Nanobody mutations against a bacterial DUF2200 family protein

The target is a bacterial DUF2200 family protein with the sequence: MDNTRVYRMTFASVYPHYMAKAEKKGRTKTEVDEIIFWLTGYDAEALQEHINKKTDFEQFFTQAPQINPNVEDIEDPLMQRVRYLDKLIDELAKGKSTKKILRR

The starting nanobody, numbered sequentially along its chain, is: QVQLVETGGGLVQAGGSLRLSCAASGRTFENYAIAWFRQAPGTEREFVALIIFQIIPEYADSVKGRFVISRDNDKNMAYLQMNSLKSEDTAIYYCGAIRLNNVGDTVTPGQVAYWGQGTQVTVSS

Computed backbone of the complex, before any changes:
Amino acid sequence: MDNTRVYRMTFASVYPHYMAKAEKKGRTKTEVDEIIFWLTGYDAEALQEHINKKTDFEQFFTQAPQINPNVEDIEDPLMQRVRYLDKLIDELAKGKSTKKILRR
Amino acid sequence: QVQLVETGGGLVQAGGSLRLSCAASGRTFENYAIAWFRQAPGTEREFVALIIFQIIPEYADSVKGRFVISRDNDKNMAYLQMNSLKSEDTAIYYCGAIRLNNVGDTVTPGQVAYWGQGTQVTVSS
């Protein structure tokens, strides 16, 4: 139960897949990173450090300077945060503008 | 509770392609990983492909490079594109929903919370 693969997934293992999905649809690394920066408050240096250290998603979100306030009252916040990131990248890949994706 | 319905099965010649669809009913589709299994007569269900969220596919060795799993959470759909089909791919194909907190390192039928009824794929030589 707590040993499940999803709880042990690393940001490094997922990030290249998000990049490939976005680039296949003509979006850029800059746009992908902007979504992640907005969601977490990380900058480029922090993001690269998490990639290099193979930080798991639990620590990735726990150590984030902020979590964007669109997170609602959820029983399993880790799963919600990973699902939300996945949803935002899917919106980017489907052509939504970053201005709309970054729910200001 | 999730209900799953597979479509797209049929008869196809060896070397051909087929696309299976798995339609989910329910507002919680994104809470599940989606896996395809298959079962030939006289055998147990065997793992074919898994997708966690919309981004991380995994495949059985026997189908790597020929099959592509995908999903679209906005549509409550998962898909299995099957290319370069072989007679040994003949089976009933099932989609299964696995709770995200129950996906193991090795994907097994015992992890599946909800099964579809299956769709027959027959590859003629």

Nothing here is measured: all structures and effects on binding are computed predictions.

1. What does p.Asn102Ser do in the nanobody's CDR3? It is predicted to be neutral, and the parent sequence stays. Both side chains only graze target Thr4, so there seems little to gain or lose.

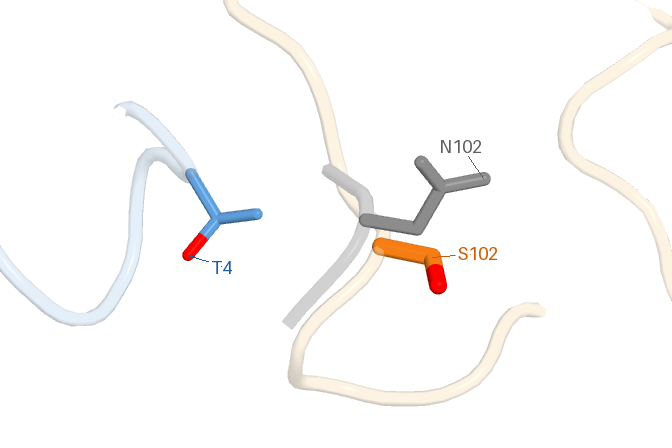
p.Asn102Ser beside target Thr4, with the old side chain gray, the new one orange and target residues blue. Throughout, dashed lines are the polar contacts of just the one model drawn; a bond that most other predictions lack is treated as absent in the text.

2. How does p.Leu50Asn + p.Gln54Ser + p.Ile55Thr fare in CDR2? This mutant is predicted to be beneficial and becomes the parent sequence. Ser54 keeps glutamine's hydrogen bonding to target Asp86, adds bonds to Lys21 and leaves Asp90. Thr55 retains isoleucine's contact with target Tyr18 but trades His17 and Lys21 for a hydrogen bond to Asp86. Position 50 still just brushes target Arg5. Small hydroxyl side chains plausibly suit this charged patch, though no single mutation can take the credit.

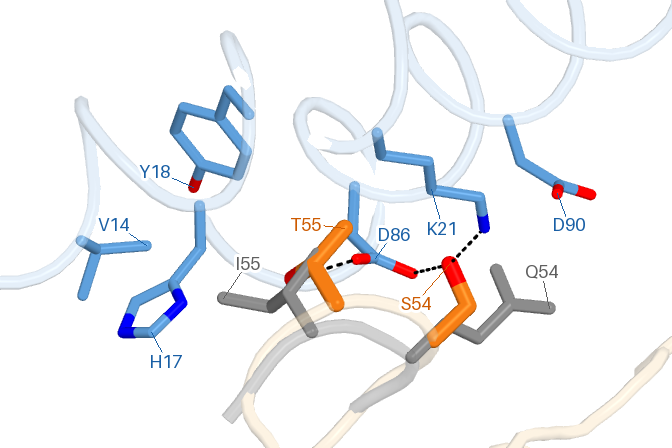
p.Gln54Ser and p.Ile55Thr with target Tyr18, Lys21, Asp86 and Asp90.

3. What follows from p.Ile52Phe + p.Thr55Gly, also in CDR2? The pair is predicted to be strongly deleterious, with no reliable binding position found. Ile52 rests against target Arg5 in the parent sequence, where a ring may not fit. Glycine cannot reproduce Thr55's side-chain contacts with target Tyr18 and Asp86. Either could be responsible.

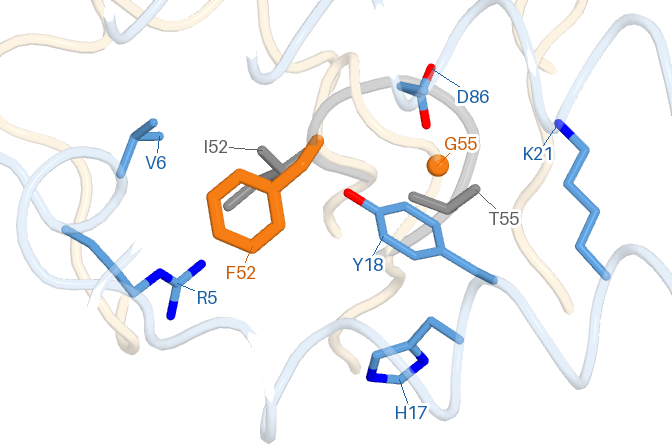
p.Ile52Phe and p.Thr55Gly, overlaid on the parent sequence's pose, with target Arg5, Tyr18 and Asp86.

4. What if CDR2 instead carries p.Ile52Gly + p.Phe53Val? This is predicted to be highly deleterious, leaving the placement uncertain. Phe53 normally nestles among target Val6, Met79, Val82, Arg83 and Asp86, all on helices. Valine probably underfills that site, while glycine removes the side chain lying against target Arg5.

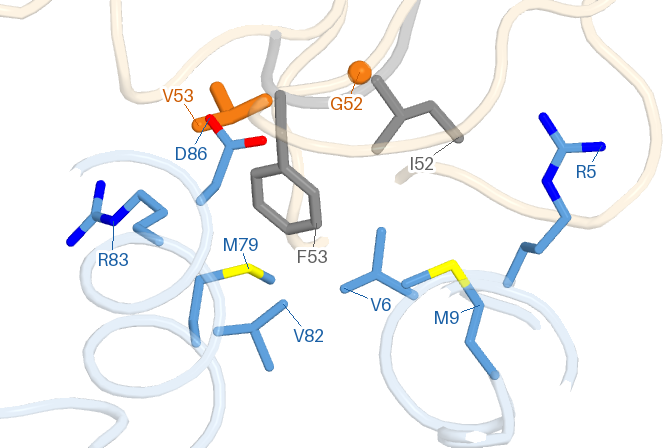
p.Ile52Gly and p.Phe53Val, superimposed on the parent sequence's pose, with target Arg5, Val6, Met79, Val82 and Arg83.

5. How does p.Pro57Ile affect the design? This CDR2 mutation is predicted to be deleterious. Proline leans on target His17, whereas isoleucine finds no lasting partner, and nanobody Phe53 loses target Met79. Proline's rigid ring may help hold the loop in shape.

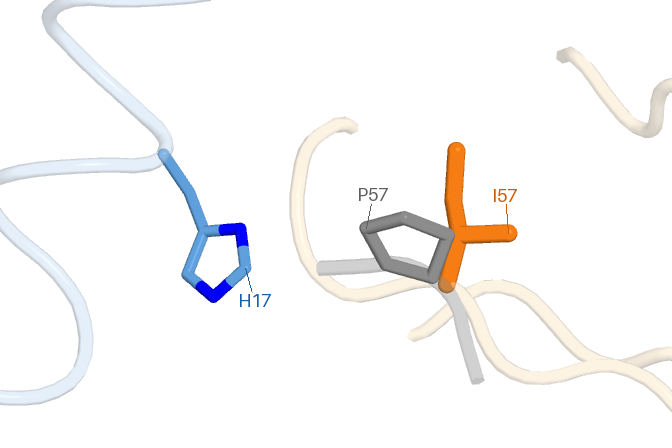
p.Pro57Ile beside target His17.

6. What is the effect of p.Phe53Trp + p.Leu100Ile + p.Asn101Asp, spanning CDR2 and CDR3? The combination is predicted to be markedly deleterious. Trp53 reaches the same target residues as phenylalanine. Ile100 keeps target Met79 but loses Arg83, and Asp101 keeps the backbone hydrogen bond to target Thr4 but loses Tyr7. Thinner CDR3 packing may contribute, though these modest changes do not fully explain so large a drop.

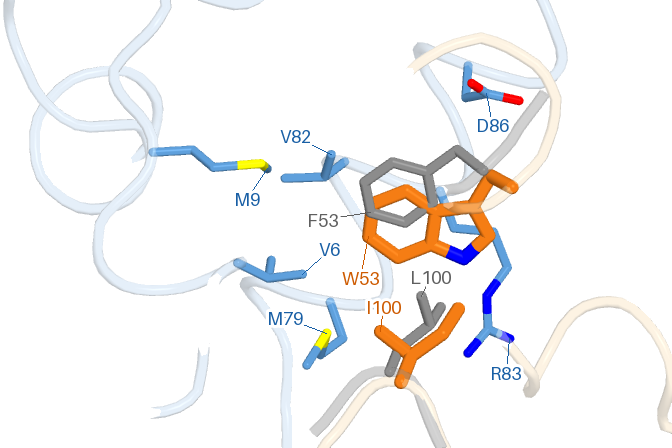
p.Phe53Trp and p.Leu100Ile with target Val6, Met79, Val82 and Arg83.

7. What happens to the same loops with p.Ile56Val + p.Leu100Gly? The mutant is predicted to be severely deleterious and has no dependable docking arrangement. In the parent sequence, Ile56 touches target Met9, Val14 and His17, and Leu100 touches Met79 and Arg83. Trimming both probably removes hydrophobic packing at separate sites.

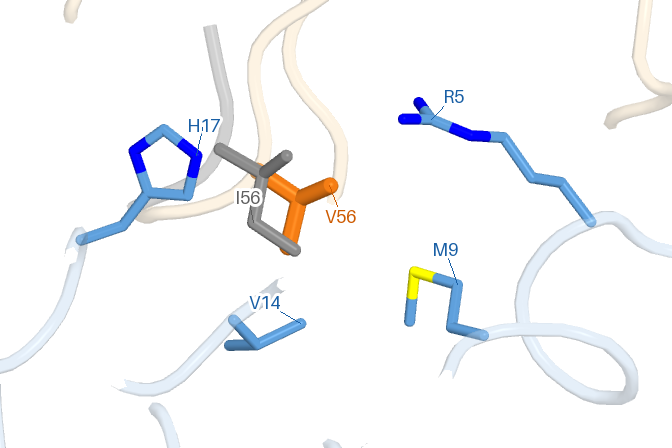
p.Ile56Val with target Met9, Val14 and His17.

8. How does p.Ile56Gly + p.Pro57Ala + p.Asn102Arg compare? It is predicted to be strongly deleterious, and its position on the target is unresolved. The CDR2 mutations strip away Ile56's cover of target Met9 and Val14 and Pro57's ring beside His17, probably loosening the loop too. Position 102 scarcely meets target Thr4 in the parent sequence, and arginine's role is unclear.

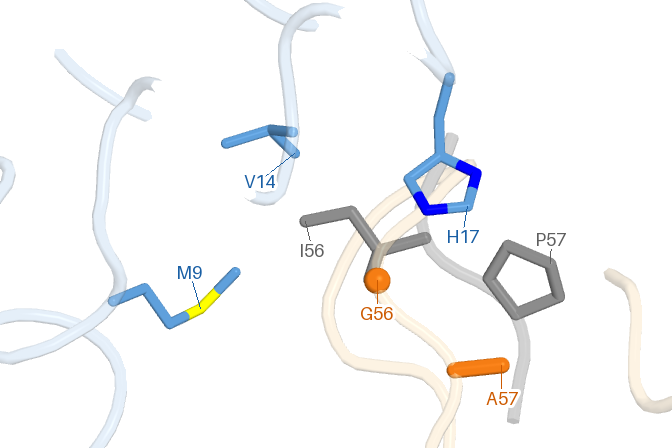
p.Ile56Gly and p.Pro57Ala with target Met9, Val14 and His17.

9. What does p.Phe53Val + p.Thr55Ile + p.Ile56Trp do to CDR2? The set is predicted to be highly deleterious, yielding no trustworthy complex. It removes Phe53's ring and the Thr55 hydroxyl near target Asp86, and places a bulky indole where Ile56 meets target Met9 and Val14. The starting design docks with Ile55, so the other mutations seem likelier causes.

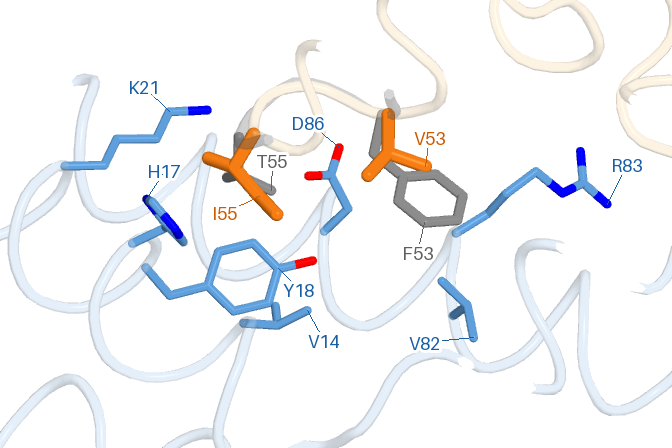
p.Phe53Val and p.Thr55Ile with target Tyr18, Val82, Arg83 and Asp86.

10. What comes of p.Asn102Glu + p.Asp105Tyr in CDR3? The pair is predicted to be beneficial and is carried forward as the parent sequence. Asp105 has a backbone hydrogen bond to target Arg5 and a salt bridge with Arg8. Tyrosine instead lies against both arginines and hydrogen-bonds to the backbone of target Met9. Glu102 still only skims target Thr4, suggesting that tyrosine matters more, although it is not tested alone.

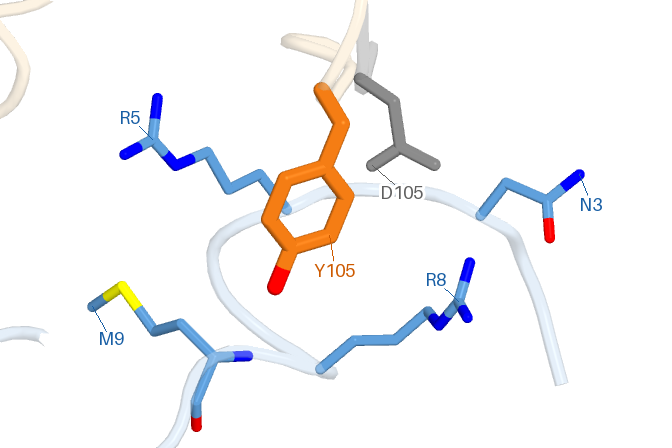
p.Asp105Tyr with target Arg5, Arg8 and Met9.

11. How does CDR3 respond to p.Leu100Met + p.Asn101Trp? The change is predicted to be sharply deleterious. Met100 still meets target Met79, and Trp101 preserves the contacts with target Thr4 and Tyr7. However, nanobody Pro57 loses target His17, and Tyr105 loses its bond to target Met9. The new side chains may shift the nanobody's seating.

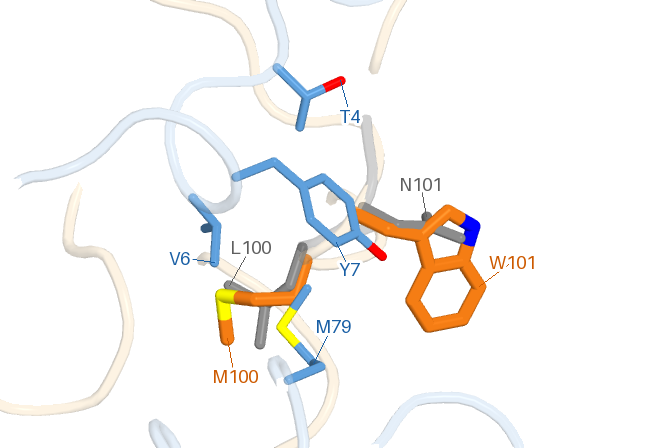
p.Leu100Met and p.Asn101Trp with target Thr4, Tyr7 and Met79.

12. What about p.Glu30Leu + p.Ile56Leu + p.Tyr105Ala, one in each CDR? Together they are predicted to be severely deleterious, and no convincing placement emerges. The mutant removes the glutamate beside target Arg83, reshapes the side chain against Met9 and Val14, and deletes the ring against Arg5 and Arg8. Their separate costs are unknown.

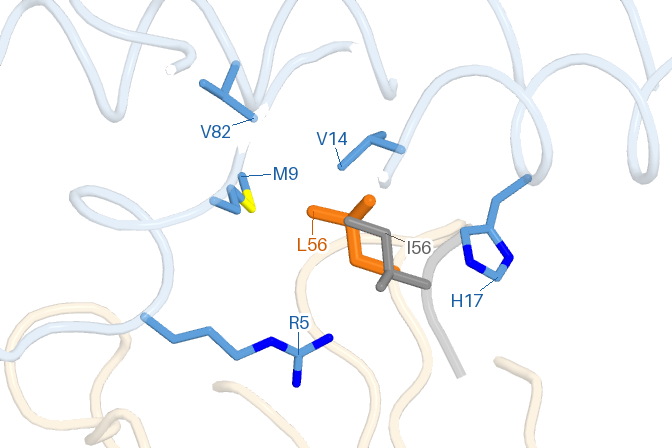
p.Ile56Leu with target Met9, Val14 and His17.

13. What does p.Ser54Asp do in CDR2? It is predicted to be strongly deleterious. Aspartate keeps the backbone hydrogen bonds to target Lys21 and Asp86 but loses serine's side-chain bonds, and brings negative charge near target Asp86 and Asp90. Repulsion probably outweighs nanobody Thr55's new contacts with target His17 and Lys21. In CDR3, Asn101 also loses target Tyr7, and Tyr105 its bond to Met9.

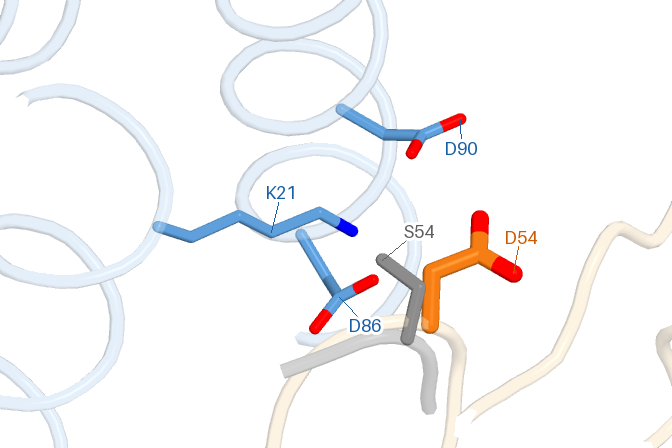
p.Ser54Asp with target Lys21, Asp86 and Asp90.

14. How does the CDR2 mutant p.Phe53Tyr + p.Ile56Lys fare? It is predicted to be highly deleterious, with no credible bound arrangement. Tyrosine adds a hydroxyl where Phe53 sits among target Val6, Met79 and Val82, and lysine puts a charge where Ile56 meets Met9 and Val14. Burying either polar group could be costly.

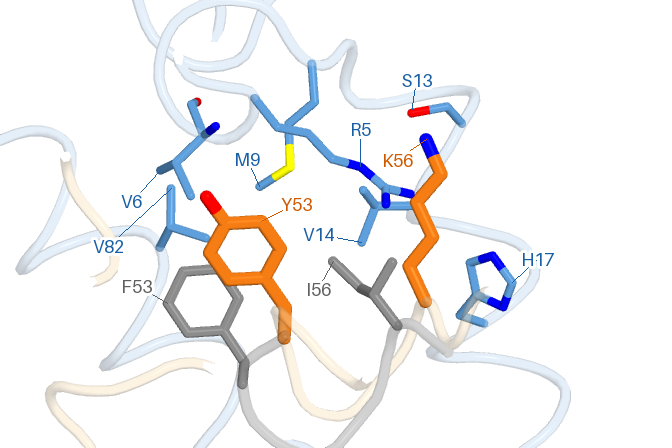
p.Phe53Tyr and p.Ile56Lys, laid over the parent sequence's pose, with target Val6, Met9, Val14 and Val82.

15. What is the effect of p.Asn31Asp in CDR1? This mutation is predicted to be beneficial and joins the parent sequence. Asparagine's hydrogen bond to target Arg83 becomes a salt bridge. With side-chain shape almost unchanged, the complementary charge is the likely reason.

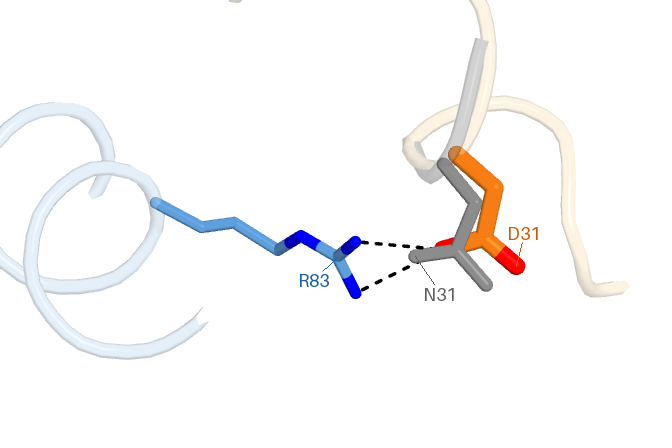
p.Asn31Asp beside target Arg83.

16. How does p.Val103Ile compare in CDR3? It is predicted to be neutral and is not retained. Both residues make a backbone-to-backbone hydrogen bond with target Arg5, to which an extra side-chain carbon presumably adds little.

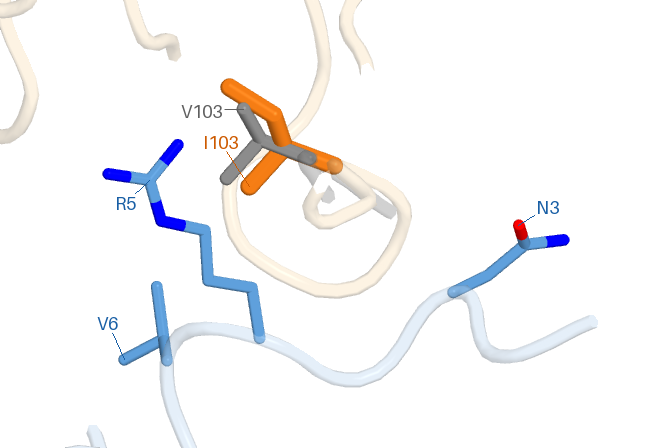
p.Val103Ile with target Asn3, Arg5 and Val6.

17. What does p.Leu100Ile do by itself? On its own, this CDR3 mutation is predicted to be deleterious. Target Met79 remains its partner, but nanobody Phe53 loses target Val6, Asn101 loses Tyr7, and Tyr105 loses its bond to Met9. New contacts from nanobody Glu30, Asn50 and Ile52 to target Arg83, Arg5 and Val6, respectively, apparently do not compensate. Leucine's particular shape may seat the loops better.

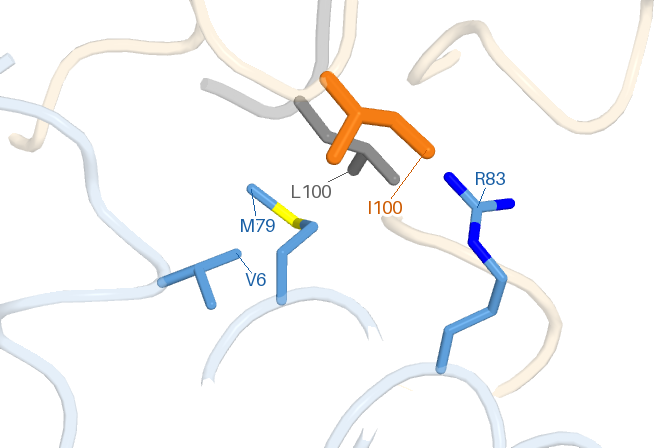
p.Leu100Ile with target Val6, Met79 and Arg83.

The best design is mutant 15, which carries p.Asn31Asp + p.Leu50Asn + p.Gln54Ser + p.Ile55Thr + p.Asn102Glu + p.Asp105Tyr. It is predicted to be far better than the start, with a confidently modelled interface. Its sequence is: QVQLVETGGGLVQAGGSLRLSCAASGRTFEDYAIAWFRQAPGTEREFVANIIFSTIPEYADSVKGRFVISRDNDKNMAYLQMNSLKSEDTAIYYCGAIRLNEVGYTVTPGQVAYWGQGTQVTVSS

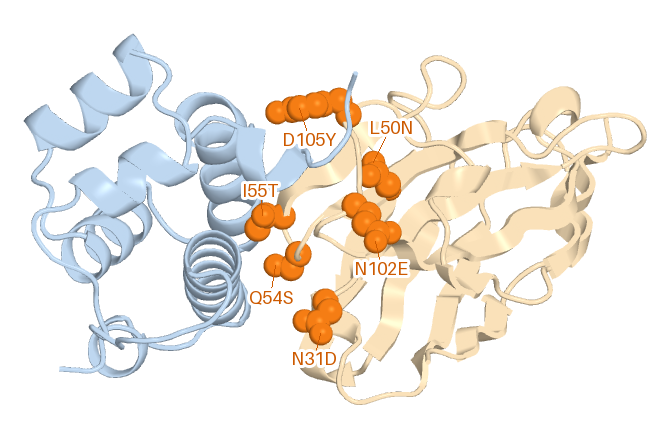
The final complex, with the target pale blue, the nanobody pale orange and side chains that differ from the start as orange spheres.

The predictions favor a close-fitting hydrophobic CDR2: Phe53 among target Val6, Met79 and Val82, Ile56 against Met9 and Val14, Ile52 against Arg5, and Pro57 beside His17. Small, uncharged hydroxyl side chains at nanobody positions 54 and 55 suit target Asp86 and its surroundings. In CDR3, they favor Leu100 against target Met79, Asn101 beside Tyr7, and Tyr105 reaching Arg5 and the Met9 backbone. Nanobody positions 102 and 103 appear more tolerant.

Acidic side chains are favored opposite the target's basic ones, notably Asp31 at target Arg83. Nanobody Glu58 also pairs with target Arg5, and framework Asp72 and Asp74 with Lys94, though these are never varied. The predictions argue against negative charge at position 54, near target Asp86 and Asp90, and against isoleucine at 57 or 100. Every mutant that alters position 52, 53 or 56 also fares much worse, although always with other mutations present.